# Substitutions in a minibinder against a GIY-YIG domain-containing protein

The target is a GIY-YIG domain-containing protein from Hyphomicrobiales.

Target sequence: MSNLPFRPYTSVSPPTILWHGQSGVRYPFELWPIGTVFRDHPGVYIFCKPAANGNWDAVYIGETKSFQSRLTDGLAQHHQWVSIVHCGASHLCVMHVPGGLTLRERIETDLRRHIKTPCNLQ

Starting minibinder: MTPEERRFIIEFFKQAYKHRRREYREYKKKAREEGSEYYRELAEEARLTMKNLARMIRRLEREEREAKAKQ

This is the structural model for those sequences.
């Protein structure tokens, strides 16, 4: 399976984090600091923070038709942004999902059912 | 968004900006010292992030000023 998404401005490869869904699927996400400039790709995203054991805790799980719009241009206008920051998020995980809204929602739901978020954001 | 929440978010983005600025400077230095395309690419990624953070800070500070002017 090819790795997606690729950032159009640089060739730097970010770390990969595996998040588990309730279905047992392991989803590969790219890990980037908050503020990263993303291109216009659809997918699933996870705001996250470092965990005490060297892993990552999910803070908020969402989907978007455009990483550029939701996570770059409109980041400060995200409907949960204040809560996400107060909960201690420092990074974003993104996974490109080109197959349409139904698929993105299915993946989002699968992750939300398994993953507990601190601060009860989901 | 309350004025207090907006100020909190502005400070969050400013700290993120300062952290990326430090990284940018270090990557630029390593790129020069080693002739490294890898560190040049890291520096460019940091530069783009800083530009985006600065844009968001300016927008929020403008909104803060406009909210105060309506009092």
């Amino acid at each position: 399976m090819s790795n997606l998404p690729f950032r159009p401005y640089t060739s730097v490869s970010p770390p990969t984090i595996l998040w588990h869904g309730q279905s047992g699927v392991r989803y590969p996400f790219e890990l980037w600091p908050i503020g990263t400039v993303f291109r216009d790709h659809p997918g699933v995203y996870i705001f996250c923070k470092p965990a005490a054991n060297g892993n990552w805790d999910a803070v908020y799980i969402g989907e978007t038709k455009s990483f550029q719009s939701r996570l770059t241009d409109g980041l400060a206008q995200h409907h949960q942004w204040v809560s996400i920051v107060h909960c201690g998020a420092s990074h974003l995980c993104v996974m490109h999902v080109p197959g349409g809204l139904t698929l993105r929602e299915r993946i989002e739901t699968d992750l939300r059912r398994h993953i507990k978020t601190p601060c009860n954001l989901q | 968004m309350t004025p207090e929440e907006r100020r909190f978010i502005i400070e969050f983005f400013k700290q993120a900006y300062k952290h990326r600025r430090r990284e940018y400077r270090e990557y630029k230095k390593k790129a020069r010292e080693e002739g490294s395309e890898y560190y040049r690419e890291l520096a460019e990624e940091a530069r783009l992030t800083m530009k985006n953070l600065a844009r968001m800070i300016r927008r929020l500070e403008r909104e803060e000023r406009e909210a105060k002017a309506k009092q």

All structures and binding outcomes here are computed predictions, not experimental measurements.

## 1. I9S+A16F+H19A+M56H

With I9S+A16F+H19A+M56H, the modelled interaction gets stronger, and this design becomes the baseline. On binder helix 1, Ile9 lay against the target's Trp81, Val82 and Val85, whereas Ser9 hydrogen-bonds to Trp81. Phe16 reaches target Ile34 and Ser90, where alanine had no lasting contact, and position 19 stays out of the interface.

On helix 2, His56 keeps methionine's contact with target Leu75, adds Asp73 and hydrogen-bonds to the Thr72 backbone. Binder Arg55 trades its own bond to that backbone for a salt bridge with Asp73, while binder Phe12 loses target Ile34. The added aromatic surface and polar pairings may both help, but their effects cannot be separated.

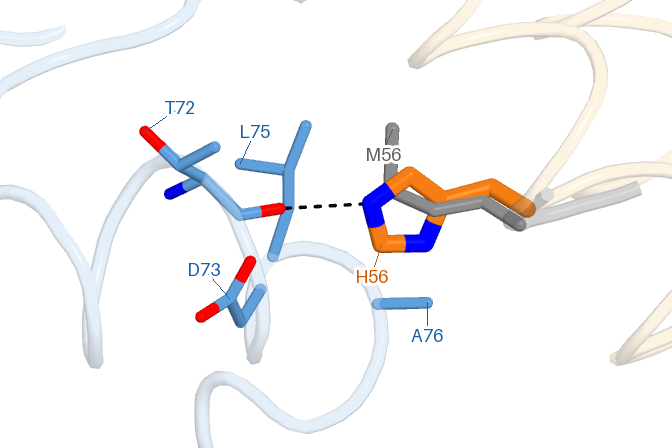
M56H near target Thr72, Asp73, Leu75 and Ala76, with the old side chain gray, the new one orange and target residues blue. Each close-up shows one of several predicted models, with close polar atoms joined by dashes; a bond that most other predictions lack is treated as absent in the text.

## 2. F8N+E41Q+E44R+L53I

The F8N+E41Q+E44R+L53I variant is predicted to bind far more weakly and is dropped. The binder sits differently: Phe8 covered target Val85 and His86, but Asn8 hydrogen-bonds to the backbone of target Ser23. Positions 41, 44 and 53 lose their contacts around target Thr10 and Gly35. Removing the ring may help unseat helix 1, although any of the substitutions could contribute.

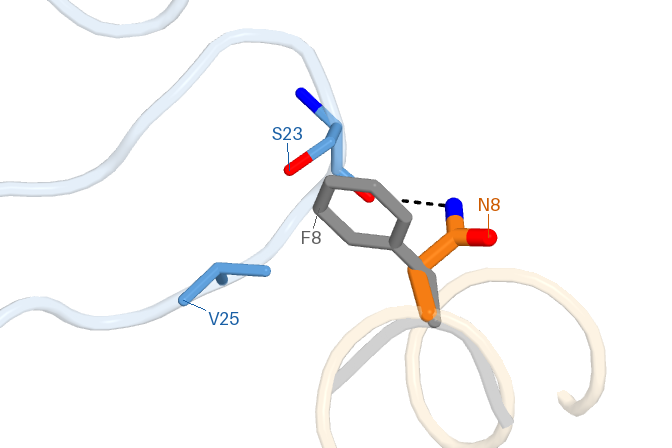
F8N near target Ser23 and Val25, with the old binder laid onto the new pose.

## 3. E45D

E45D alone weakens the modelled interaction, so the baseline stands. Glu45, on binder helix 2, rests against target Pro8 and Trp32 and hydrogen-bonds to Thr10. Aspartate has the same charge but one less methylene, and only grazes Thr10 and Trp32. Reach seems to matter here, and a new contact between binder Tyr38 and target Val12 does not compensate.

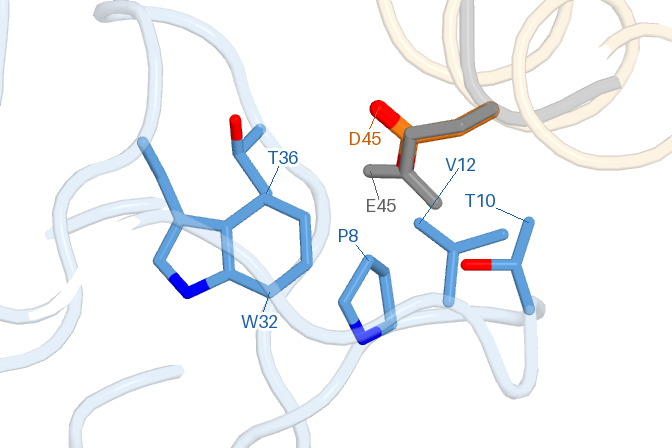
E45D among target Pro8, Thr10, Val12, Trp32 and Thr36.

## 4. K29R

Predicted binding is essentially unchanged by K29R, which is not kept. Neither basic side chain engages the target from this helix 1 position, which probably explains the indifference.

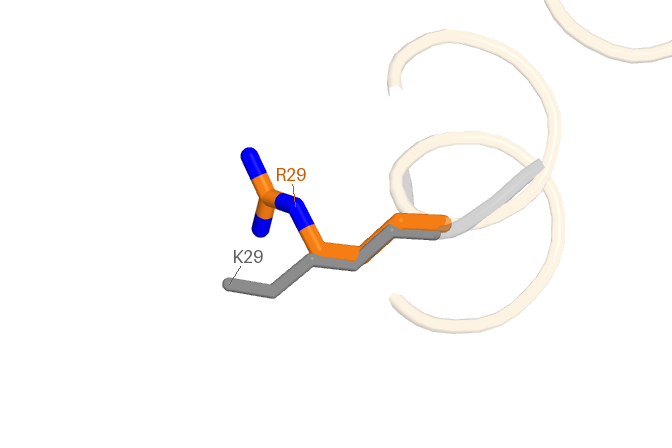
K29R, with no target residue close enough to draw.

## 5. R59K

R59K leaves the modelled interaction about as strong as before, and the baseline keeps arginine. Binder Arg59 hydrogen-bonds to the backbone of target Asp73, while lysine only brushes Gln77. That bond apparently contributes little.

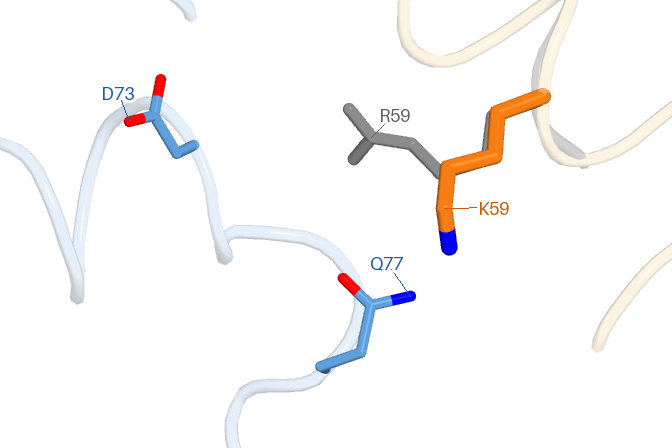
R59K beside target Asp73 and Gln77.

## 6. F8N+F13R+E41V+E45M

Under F8N+F13R+E41V+E45M the modelled interaction gets weaker, and nothing carries forward. In an altered pose, binder Met45 lies against target Pro14, Pro15, Trp32 and Pro33, while Val41 remains peripheral. Helix 1 gives up two aromatic contacts: Asn8 has no stable partner, and Arg13 merely skims target Thr72, whereas Phe13 covered Leu75, Ala76 and Trp81. Polar side chains plausibly suit this largely hydrophobic surface poorly.

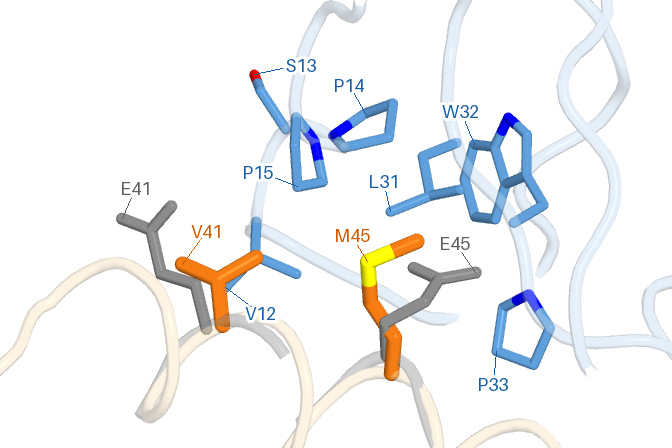
E45M and E41V near target Val12, Pro14, Pro15, Trp32 and Pro33, with the old binder laid onto the new pose.

## 7. E5M+F8Q+E45D+R55M

This step, E5M+F8Q+E45D+R55M, gives a design predicted to bind more weakly, so it is set aside. Binder Met5 still meets target Val82, but Gln8 hardly reaches the target and Met55 cannot form the salt bridge to target Asp73. Asp45, already unfavorable alone, retains only target Thr10. Binder Phe12 and Phe16 gain contacts along the target's Trp81–His86 stretch, with Phe16 leaving Ser90, but this seems insufficient to cover the losses.

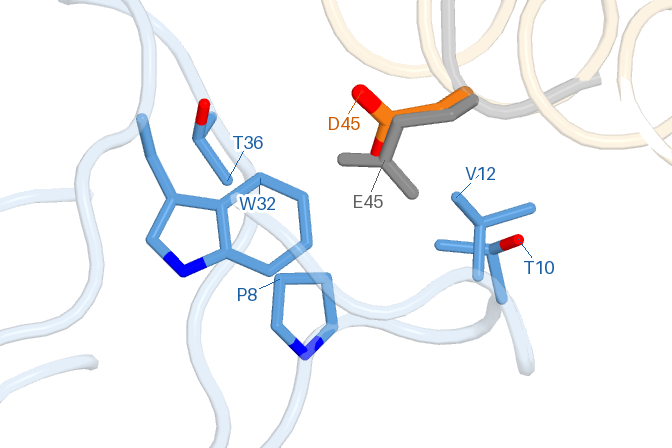
E45D with target Pro8, Thr10, Val12, Trp32 and Thr36.

## 8. E5L+E44L+L60I

E5L+E44L+L60I makes no appreciable difference to predicted binding and is not adopted. Binder Leu5 keeps target Val82, Leu44 loses target Thr10, and position 60 stays in glancing contact with target Ala76. Binder His56 also releases target Leu75, and Arg59 loses its backbone bond. These contacts appear dispensable, at least in this combination.

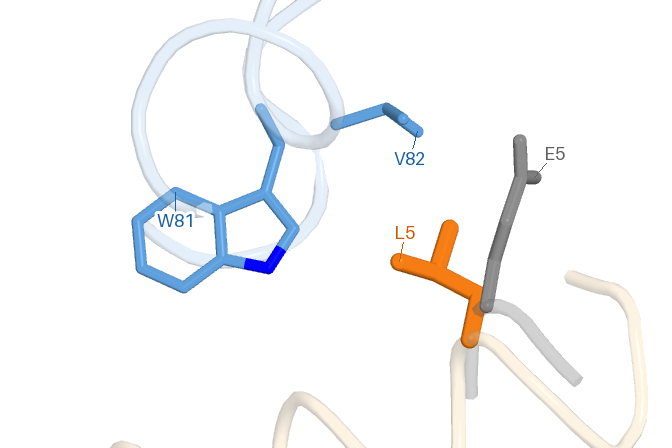
E5L beside target Trp81 and Val82.

## 9. E5M+E45N+N52L

The modelled interaction gets much weaker with E5M+E45N+N52L, and the baseline holds. The variant cannot be placed reliably, so only the old contacts offer clues. Binder Asn52 hydrogen-bonds to the backbone of target Gly35 and lies against Val37; a leucine side chain cannot make that bond. Asn45 is also as short as aspartate. Either could be responsible, and Met5 is not ruled out.

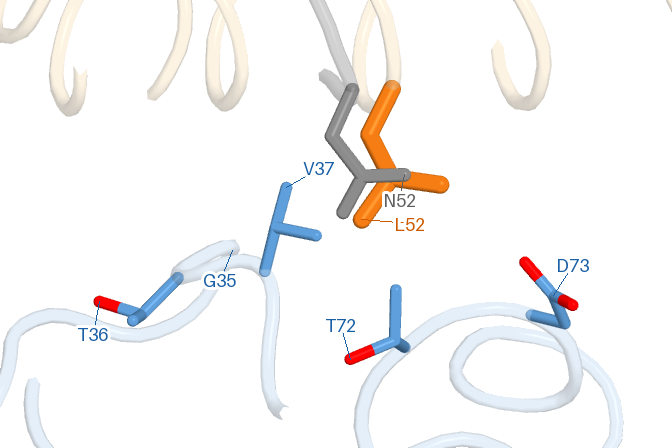
N52L with target Gly35, Thr36, Val37, Thr72 and Asp73.

## 10. M1K+E44T+E45Y

A binder carrying M1K+E44T+E45Y is predicted to bind more weakly and is discarded. Its Lys1 gains a hydrogen bond to the backbone of target Ala76, while its Thr44 loses target Thr10. Tyr45 spreads across target Pro8, Thr10, Trp32, Pro33 and Thr36, hydrogen-bonding to Thr36 instead of Thr10. The interface looks richer, so the contacts do not readily explain the result.

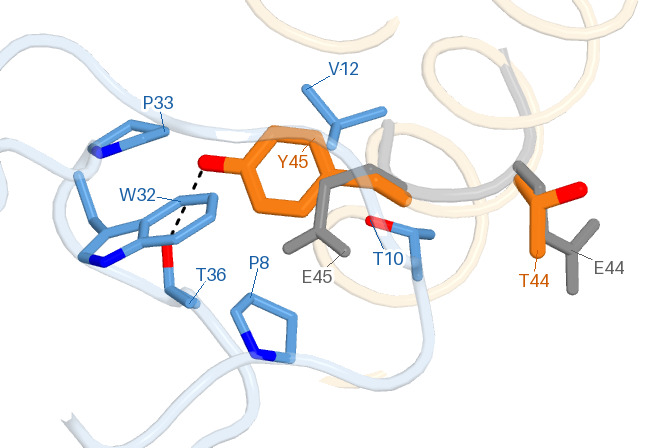
E45Y and E44T near target Pro8, Thr10, Trp32, Pro33 and Thr36.

## 11. E5Q+L48R+H56M

E5Q+L48R+H56M weakens the modelled interaction and is not retained. Binder Gln5 stays on target Val82, and Arg48 settles against target Tyr9. Restoring Met56 preserves contact with target Leu75 but sacrifices Asp73 and the Thr72 backbone bond. This fits a useful role for histidine's polar ring, although the other substitutions may share the cost.

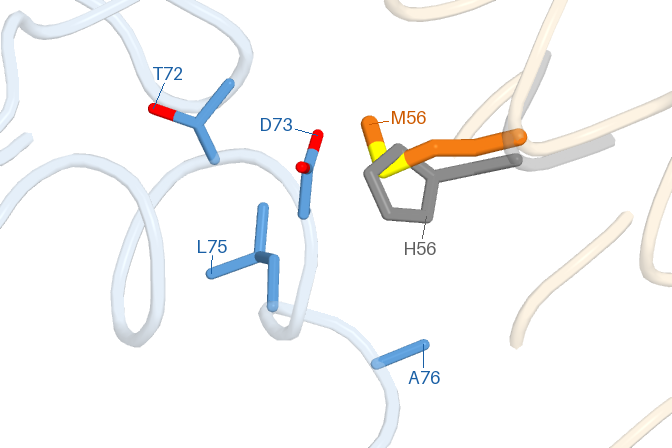
H56M near target Thr72, Asp73, Leu75 and Ala76.

## 12. F8H+R20E+L42V

After F8H+R20E+L42V, the design is predicted to bind far more weakly, leaving the baseline in place. No trustworthy pose emerges. The substitutions make the ring facing target Val85 and His86 more polar, reverse a charge beside target Pro33 and shorten the side chain on target Val12. Any of these could matter.

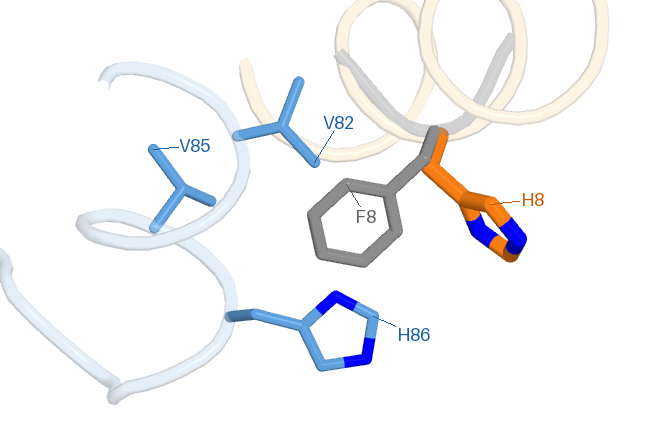
F8H near target Val82, Val85 and His86, with the variant laid onto the earlier design's pose.

## 13. E5D+F12W+R20K

With E5D+F12W+R20K, predicted binding stays about level, and the baseline is unchanged. Binder Trp12 adds target Ile34 and Trp81 to its Val85 contact, but binder Phe16 loses Ile34, so the larger ring may simply redistribute the packing. Asp5 still meets target Val82, while Lys20 loosens from target Pro33.

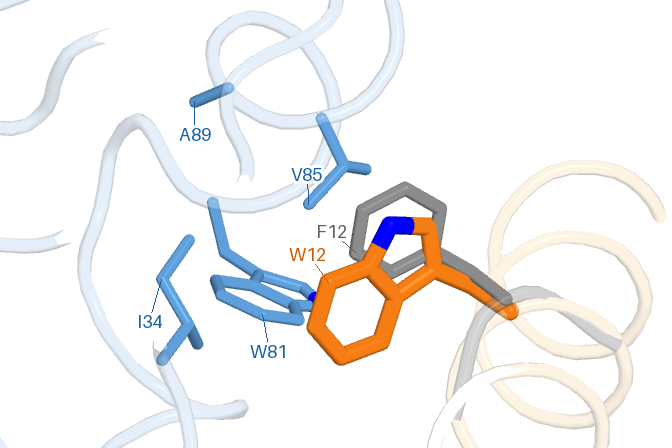
F12W among target Ile34, Trp81, Val85 and Ala89.

## 14. E45Q

The modelled interaction gets stronger with E45Q, which joins the baseline. Glutamine has glutamate's length without its charge. It stays against target Trp32, though the Pro8 contact and Thr10 hydrogen bond are not evident at this step. Meanwhile binder Phe8 gains target Val82, and binder Phe16 gains target Trp81 and Val85. A neutral amide may be easier than a carboxylate to shield from water beside tryptophan.

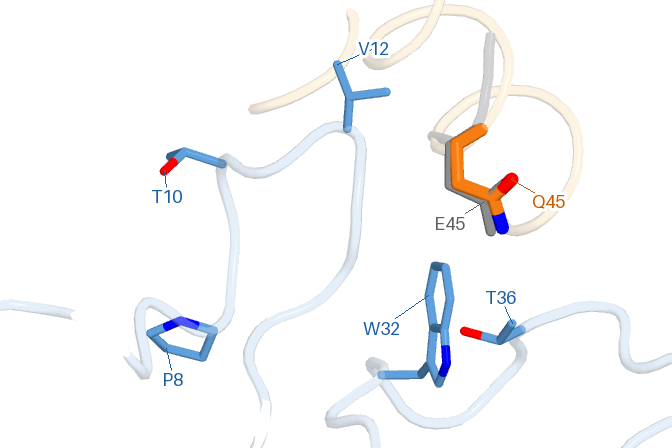
E45Q among target Pro8, Thr10, Val12, Trp32 and Thr36.

## 15. F12A+Q15R+K18R

The F12A+Q15R+K18R design is predicted to bind more tightly and becomes the baseline. On helix 1, Ala12 only grazes target Val85, where phenylalanine had packed. Arg15 just reaches the same residue, and position 18 remains uninvolved. Binder His56 picks up target Asp73, while Phe16 loses target Val85. These small shifts do not explain the gain, but they show that position 12 can do without a ring.

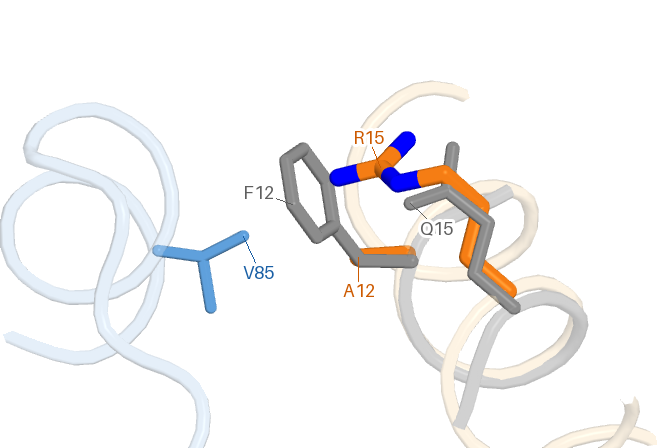
F12A and Q15R beside target Val85.

## 16. F8V+S9V+R55Q+R59Y

F8V+S9V+R55Q+R59Y makes the modelled interaction weaker and is rejected. Binder Val8 keeps target His86 but loses Val82 and Val85, and Val9 touches target Trp81 without serine's hydrogen bond. On helix 2, Gln55 forfeits the salt bridge to target Asp73, Tyr59 loses the bond to its backbone, and His56 slips off it too. Losses on either helix could account for the decline.

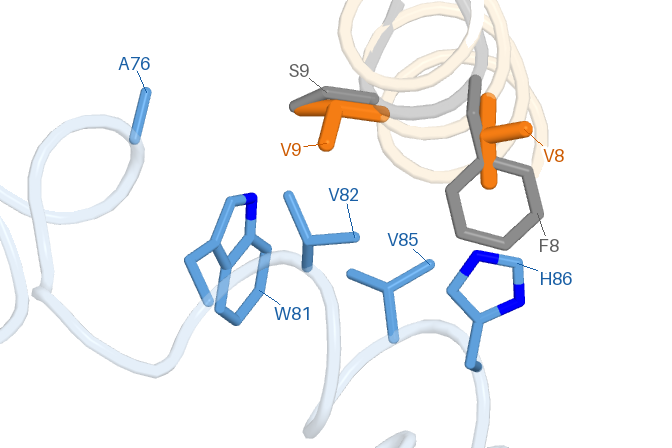
F8V and S9V near target Ala76, Trp81, Val82, Val85 and His86.

## The best design

The design from step 15 is the best overall, carrying I9S+F12A+Q15R+A16F+K18R+H19A+E45Q+M56H. It is predicted to bind far more tightly than the starting minibinder, with a confidently modelled interface.

Final sequence: MTPEERRFSIEAFKRFYRARRREYREYKKKAREEGSEYYRELAEQARLTMKNLARHIRRLEREEREAKAKQ

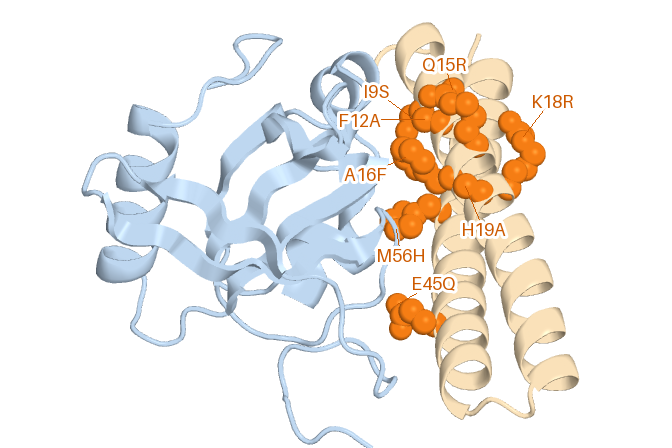
The whole final complex, with the target pale blue, the binder pale orange and side chains that differ from the start as orange spheres.

## What this target wants from a binder

On binder helix 1, the predictions favor aromatic packing: Phe8 on target Val82, Val85 and His86, Phe13 on target Leu75, Ala76 and Trp81, and Phe16 on target Ile34, Trp81 and Ser90. Binder Ser9 adds a hydrogen bond to Trp81. Every variant lacking Phe8 fares worse, though each also carries other substitutions.

On helix 2, they favor polar side chains with enough reach. The clearest case is binder position 45, where glutamine beats glutamate and glutamate beats aspartate. In the final model, Gln45 meets target Pro8 and Trp32 and hydrogen-bonds to Thr10. Combined substitutions also support keeping binder Asn52 and His56, bonded to the backbones of target Gly35 and Thr72 respectively, and Arg55, paired with target Asp73.

Binder positions 5, 12, 29 and 59 appear more tolerant. The predictions argue against shortening residue 45, making residue 8 small or polar, removing the polar groups at 52, 55 and 56, or adding bulk merely to gain contacts.